The starting design is a helical, 70-residue minibinder that meets its target, a cupin domain-containing protein from Myxococcota, mainly through its first and fourth helices.

Target sequence: MSASRRHPNVVNVSEVEGQERSAGTRFGAVRKNLGAASGGRALGCTWHEVAPGRAAYPRHFHTANEEAVYVLEGTGTVRIGEDTIAIGAGDFIGMPVGPEHAHQLVNTGAAPLRYLAFSTMHDVEIVGYPDSKKIGAMAAADLRAAFTGQAKLWVAHIGREADSVGYFEGEDTGEAT

Starting design: SSEFIDNITENFGLKHPKETAEKLKKILEKSGVEDDNAFKLLEEALEEIDPEDAKILDDALDFIFYFGGQ

Backbone model:
């Protein structure tokens, strides 16, 4: 049993349970949602720990949510657009919306890379994945509540750009026969 | 929670969305798992549903997990 909380808006990272999924050898991170644990609504903050050789996410850009990263510990590399930049503790990385700001942090070092990721928390978001040519979309009246089962999820889709369909495909256009 | 299961099973193109949702709700109910652990329980429950739906759901859980953390 953890000690009594000091205040609902104050949380130490050691008090938050980590979540982790992985994909192959290149993707994986321990994540701790500090924003949700401390009463955040419009501003997200998630603590990350990434092992050597891994990244938490594919290179991606947002169309609605602006992001930023503050590196707490370790070293690595950030891909931003077509650039690759060495990063380490104390670095702040702004991540505005738009495809020119597609980004990925990679632990190219030998020790754990630890960082905070901040984000706005829009209820409608489209994400592009330039390396794999995919688009992901999610939408709800309250997207955070939808992920905890407290609201309906309206849209959830991830697909390849090449699989785009015609506007009227599947529609009844009243064709003469 | 049942709404979480409905959100997952209705939005990702399962082959048997009703049957799979009902089975997952039963598993969650039997386990006594609270809302905070529903995601983890679904990960564990994939072995107990239709294999084709299990694959689709595992991909959906990846999408929710990674999209929500980006």
């Amino acid at each position: 049993m953890s000690a009594s909380r000091r205040h609902p808006n104050v949380v130490n990272v050691s008090e938050v349970e980590g979540q982790e999924r992985s994909a192959g050898t290149r993707f994986g991170a321990v994540r701790k949602n500090l924003g949700a644990a401390s009463g955040g609504r419009a501003l997200g903050c998630t603590w990350h720990e990434v092992a050597p050789g891994r990244a938490a996410y594919p290179r991606h850009f947002h169309t609605a949510n602006e992001e930023a990263v503050y590196v707490l510990e370790g070293t690595g590399t950030v891909r931003i657009g077509e650039d690759t930049i060495a990063i380490g503790a104390g670095d702040f990385i702004g991540m505005p919306v738009g495809p020119e700001h597609a980004h990925q942090l990679v632990n190219t070092g030998a020790a754990p890379l630890r960082y905070l990721a901040f984000s706005t928390m829009h209820d409608v978001e489209i994400v592009g994945y330039p390396d794999s040519k995919k688009i992901g979309a999610m939408a709800a009246a309250d997207l955070r509540a939808a992920f905890t089962g407290q609201a309906k999820l309206w849209v959830a889709h991830i697909g390849r750009e090449a699989d785009s369909v015609g506007y009227f495909e599947g529609e009844d256009t009243g064709e003469a026969t | 929670s049942s709404e979480f299961i409905d959100n997952i099973t209705e939005n990702f193109g399962l082959k048997h969305p009703k049957e799979t949702a009902e089975k997952l709700k039963k598993i969650l109910e039997k386990s006594g798992v609270e809302d905070d652990n529903a995601f983890k329980l679904l990960e564990e429950a994939l072995e107990e549903i239709d294999p084709e739906d299990a694959k689709i759901l595992d991909d959906a859980l990846d999408f929710i997990f990674y999209f929500g953390g980006q």

Helix 1 lies along the target loop around Lys152 and Leu153. Helix 4 sets aromatic side chains against the target's strands, while its Asp58 and Asp62 form salt bridges with target Arg21. All structures and outcomes here are computed, and none comes from an assay. Each variant mutates the running best binder, initially the starting design.

Q: Leu14, in helix 1, has no steady contact with the target. What does lysine in place of Leu14 do?

A: Predicted binding is weaker, so leucine stays. Lysine finds no partner either, and binder Tyr66 loses its hold on target Arg21, suggesting an indirect cost.

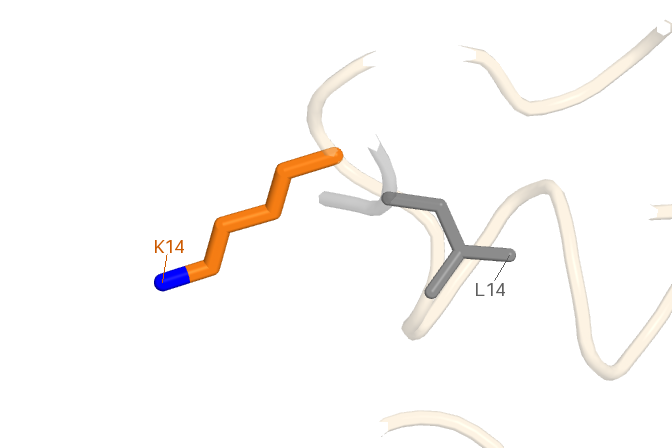
Lysine in place of Leu14, with the old side chain gray and the new one orange; target residues, blue in close-ups, are too distant to appear. Throughout, dashed lines are the polar contacts of just the one model drawn; only those that persist from model to model count as bonds in the text.

Q: In and just after helix 4, Asp62 pairs with target Arg21, Phe63 rests on a target patch including Met138 and Ile158, and Gln70 hydrogen-bonds to target Tyr129. What follows from tyrosine in place of Asp62, asparagine in place of Phe63 and histidine in place of Gln70?

A: The variant is inferior by the score and is dropped. The binder shifts: Tyr62 touches Arg21 without a salt bridge, Asn63 has no steady contact, and His70 only grazes the target. Lost charge pairing, burial and hydrogen bonding could each contribute.

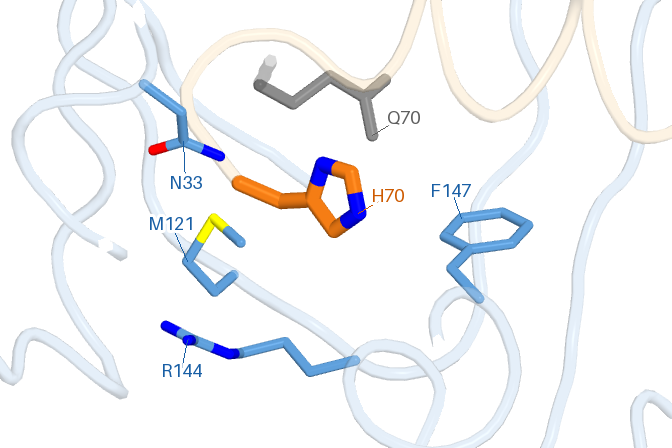
Histidine in place of Gln70, with the old binder overlaid on the new pose, near target Asn33, Met121, Arg144 and Phe147.

Q: Lys15, in helix 1, makes no lasting target contact. How does isoleucine in place of Lys15 fare?

A: Predicted affinity is higher, and this becomes the running best. Ile15 settles against target Ala156, His157 and Ile158, and the binder shifts. A branched hydrophobic side chain probably suits this largely nonpolar stretch of strand better than a charged one.

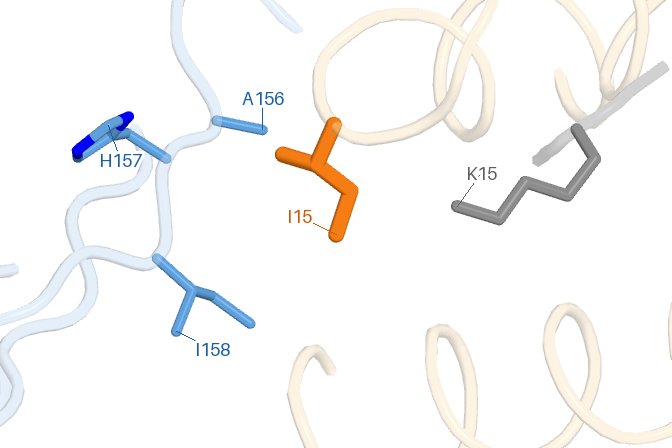
Isoleucine in place of Lys15, with the old binder overlaid on the new pose, beside target Ala156, His157 and Ile158.

Q: Asp62 forms a salt bridge with target Arg21. What about asparagine in place of Asp62?

A: The mutation is predicted to be damaging and is not kept. Asn62 hydrogen-bonds to Arg21, and the pose moves. Since the two side chains are similar in size, the missing charge is the likely cause.

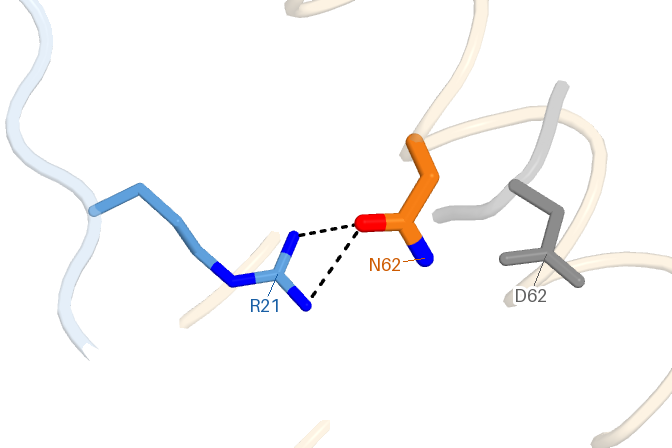
Asparagine in place of Asp62, with the old binder overlaid on the new pose, beside target Arg21.

Q: In the running best, Leu14 lies against target Leu153 and Ala156. What does valine in place of Leu14 do?

A: Predicted binding is far weaker, and leucine remains. Valine keeps Ala156 but loses Leu153, apparently because it is too short.

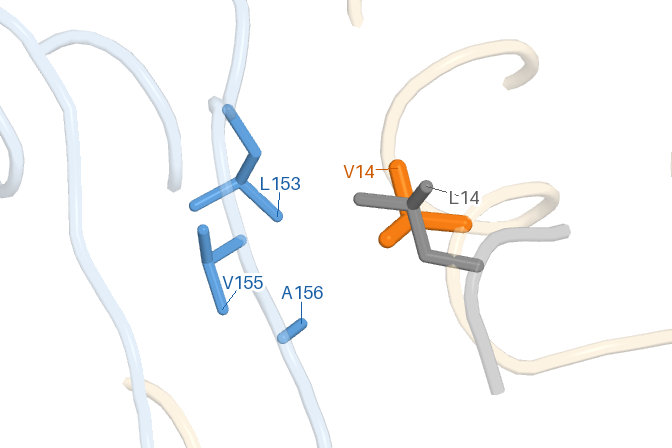
Valine in place of Leu14, near target Leu153, Val155 and Ala156.

Q: Phe39 in helix 3 touches target Gln19. In helix 4, Pro51 has no steady contact, while Phe65 covers target Gln19, Glu20, Arg21 and Arg31. What comes of tyrosine in place of Phe39, glutamate in place of Pro51 and tryptophan in place of Phe65?

A: Predicted affinity is lower, so none is kept. The pose shifts, with Trp65 retaining the old contacts, Tyr39 merely brushing Arg21 and Glu51 staying free. The loosened contact at position 39 may matter, but no mutation is isolated.

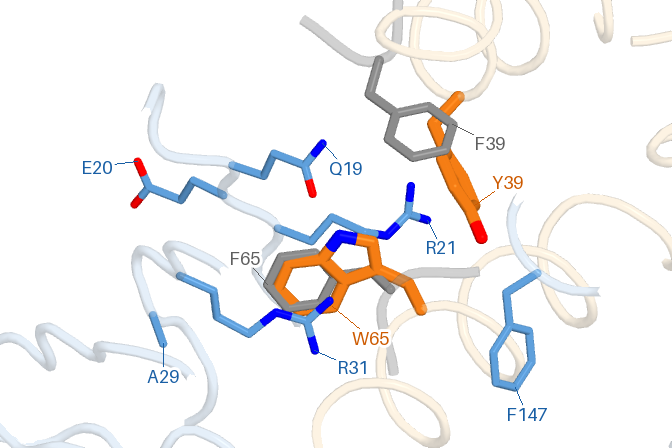
Tryptophan in place of Phe65 and tyrosine in place of Phe39, with target residues including Gln19, Glu20, Arg21 and Arg31.

Q: With Ile15 present, Leu14 contacts target Leu153 and Ala156. What does lysine in place of Leu14 do here?

A: Predicted binding is stronger, giving a new running best. Lys14 keeps both contacts, probably through its long hydrocarbon stem, and the backbones of binder Asp36 and Ala38 gain hydrogen bonds to target Gln150 and Thr148, respectively. The same mutation hurts the starting design, so its value seems to depend on the pose that comes with Ile15.

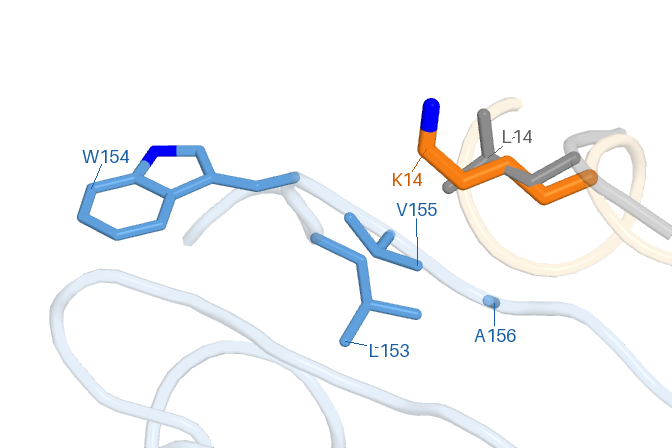
Lysine in place of Leu14, beside target Leu153, Trp154, Val155 and Ala156.

Q: Asp6, in helix 1, only grazes target Lys152. How does glutamate in place of Asp6 fare?

A: It is inferior by the score and is set aside. The longer acid still hardly reaches Lys152, and the contacts do not explain the decline.

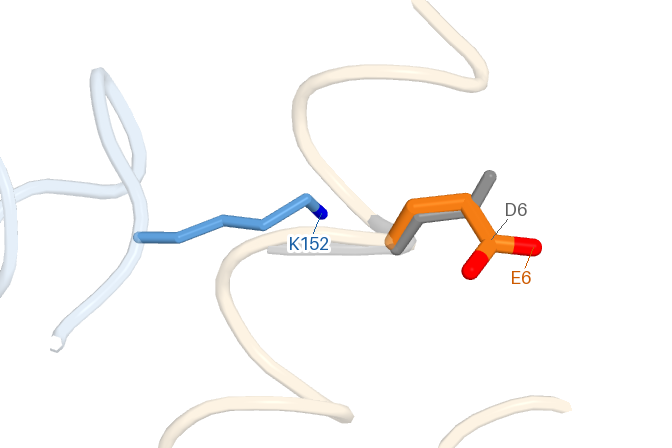
Glutamate in place of Asp6, near target Lys152.

Q: Loop residue Asn37 brushes target Gln19 and Thr148, while Glu48 in helix 3 and Ile49 just beyond it have no steady target contact. What follows from aspartate in place of Asn37, aspartate in place of Glu48 and alanine in place of Ile49?

A: Together they are predicted to be advantageous, and all three enter the running best. The contacts are essentially unchanged, leaving the gain unexplained and the credit unassigned.

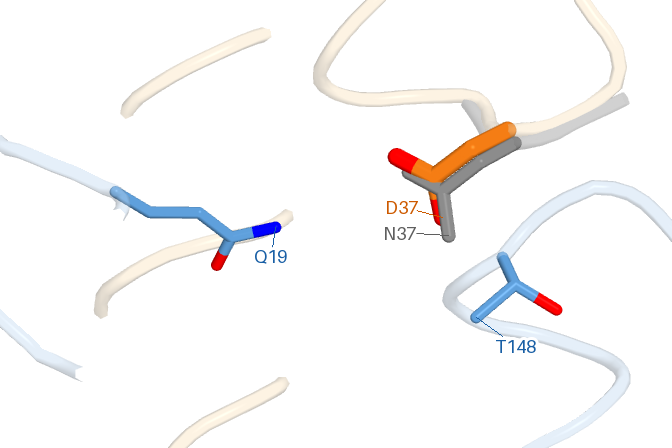
Aspartate in place of Asn37, near target Gln19 and Thr148.

Q: Ala38, in helix 3, sits against target Thr148, their backbones hydrogen-bonded. What about methionine in place of Ala38?

A: Predicted affinity is lower, so alanine stays. Met38 loses Thr148, and binder Asp36 loses its bond to target Gln150. The larger side chain probably prevents the close approach these bonds need.

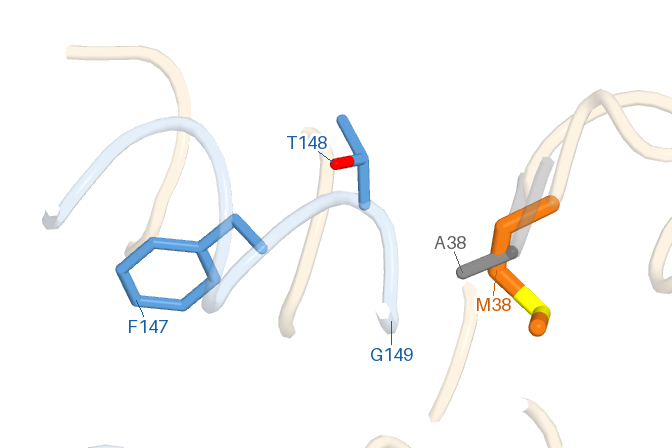
Methionine in place of Ala38, near target Phe147, Thr148 and Gly149.

Q: Glu10, in helix 1, leans on target Lys152. What does serine in place of Glu10 do?

A: The mutation is predicted to be tolerated, with no clear gain, and the running best stands. Serine still touches Lys152, and binder Asp6 gains a salt bridge to it, perhaps compensating for the removed charge.

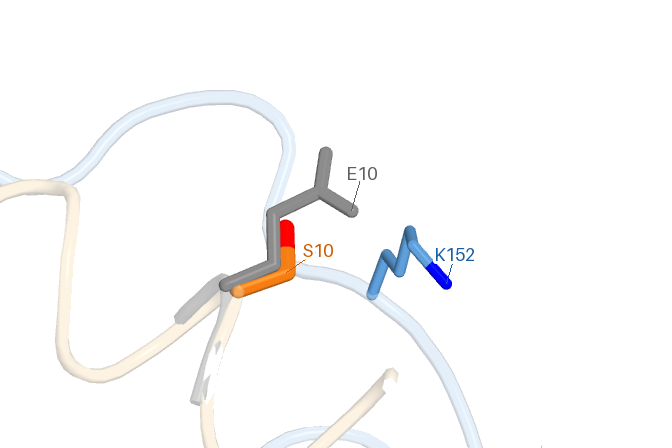
Serine in place of Glu10, beside target Lys152.

Q: Gly69, at the end of helix 4, lightly touches target Arg31 and Tyr57. How does tyrosine in place of Gly69 fare?

A: Predicted binding is about the same, and glycine is retained. Tyr69 meets target Arg31, His48 and Tyr57 and hydrogen-bonds to target Thr46. However, binder Gln70 loses its contact with Tyr57 and its bond to target His60, so gains and losses may cancel.

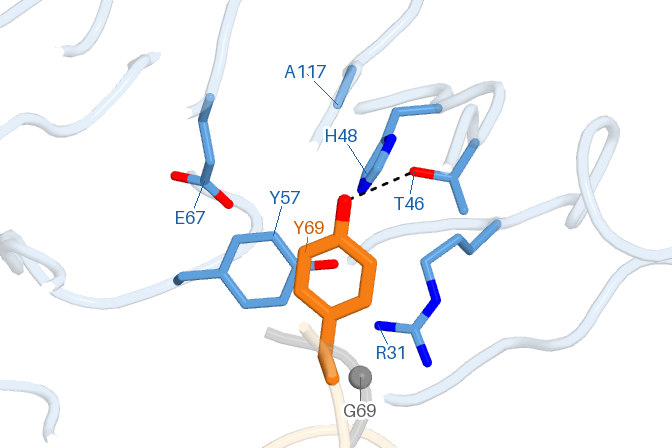
Tyrosine in place of Gly69, with target residues including Arg31, Thr46, His48 and Tyr57.

Q: Asn11, in helix 1, hydrogen-bonds to the target backbone at Ala146, Ala151 and Leu153. What comes of phenylalanine in place of Asn11?

A: Predicted affinity is much lower, and the variant is discarded. The ring touches target Phe147 and Leu153 but cannot replace the amide's hydrogen bonds, which likely fasten helix 1 to the loop. Binder Asn7, Glu10 and Lys14 also lose contacts.

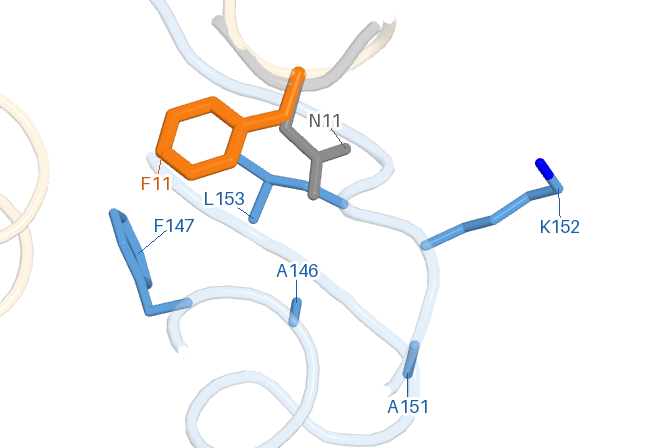
Phenylalanine in place of Asn11, among target Ala146, Phe147, Ala151, Lys152 and Leu153.

Q: Asp37 brushes target Gln19 and Thr148, Phe67 in helix 4 nestles against target Gly136, Met138, Phe147 and Ile158, and Gln70 hydrogen-bonds to target His60 and Tyr129. What follows from asparagine in place of Asp37, proline in place of Phe67 and alanine in place of Gln70?

A: The variant is far inferior by the score and goes no further. Pro67 keeps only Phe147, Ala70 loses the hydrogen bonds, and Asn37 just grazes Gln19. Lost burial, lost polar bonds and helix distortion by proline are all plausible, but cannot be separated.

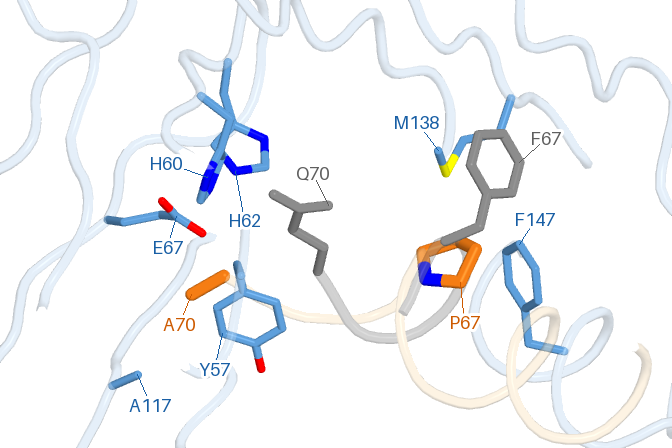
Alanine in place of Gln70 and proline in place of Phe67, with target residues including Tyr57, His60, Met138 and Phe147.

Q: Phe4, in helix 1, rests on target Gly149 and Gln150. What about leucine in place of Phe4?

A: Predicted affinity is essentially unchanged, and phenylalanine stays. Leucine keeps only Gly149, suggesting that the ring's contact with Gln150 adds little.

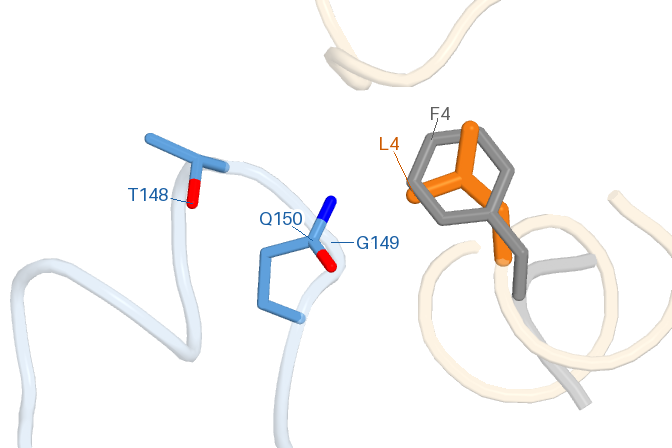
Leucine in place of Phe4, near target Thr148, Gly149 and Gln150.

Q: Asn7 in helix 1 hydrogen-bonds to target Gly149 and Lys152, Lys14 lies on target Leu153 and Ala156, and Lys40 in helix 3 pairs with target Glu17. What comes of glutamate in place of Asn7, threonine in place of Lys14 and histidine in place of Lys40?

A: The combination is predicted to be severely damaging and is rejected. Glu7 gains a salt bridge with Lys152 but loses Gly149, Thr14 has no steady contact, and His40 gives up the salt bridge to Glu17. Threonine's short reach recalls valine at position 14, though any of these mutations may contribute.

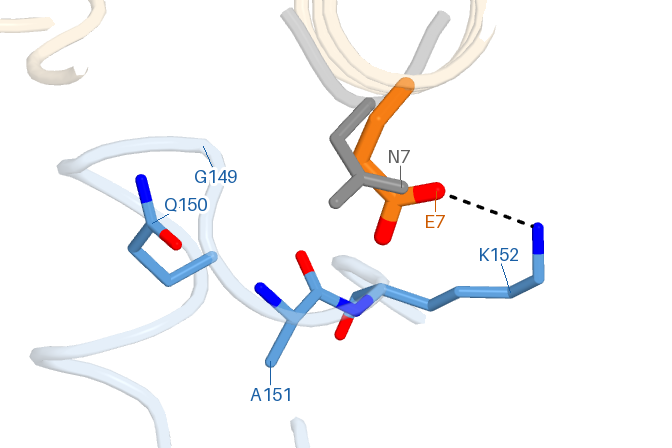
Glutamate in place of Asn7, beside target Gly149, Gln150, Ala151 and Lys152.

The overall best design carries Lys14, Ile15, Asp37, Asp48 and Ala49. Its predicted binding is far stronger than that of the starting design, and its interface is modelled with confidence.

Final design: SSEFIDNITENFGKIHPKETAEKLKKILEKSGVEDDDAFKLLEEALEDADPEDAKILDDALDFIFYFGGQ

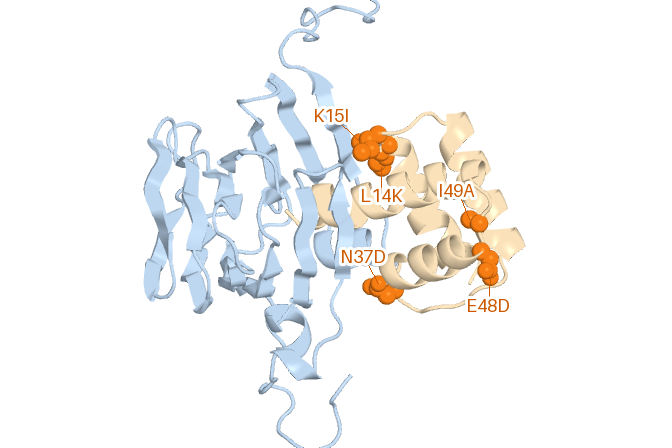
The whole final complex, with the target pale blue, the binder pale orange and side chains that differ from the start as orange spheres.

In helix 1, the predictions favor asparagine at position 11 to bond with the target backbone and a hydrophobic side chain at 15 against target Ala156 to Ile158. Once Ile15 is present, position 14 appears to need enough length to reach target Leu153, with lysine the best of those tried. In helix 3, they favor a small residue at 38, close to target Thr148.

In helix 4, they favor an acid at 62 facing target Arg21, which binder Asp58 and Tyr66 also engage. Binder Phe63, Phe65 and Phe67 supply aromatic packing, and Lys40 and Gln70 supply polar contacts, although none of these five is tested alone. Binder positions 4, 10 and 69 tolerate the alternatives tried. The changes to avoid, by these predictions, are an aromatic ring at 11, a short side chain at 14, bulk at 38 and loss of the charge at 62.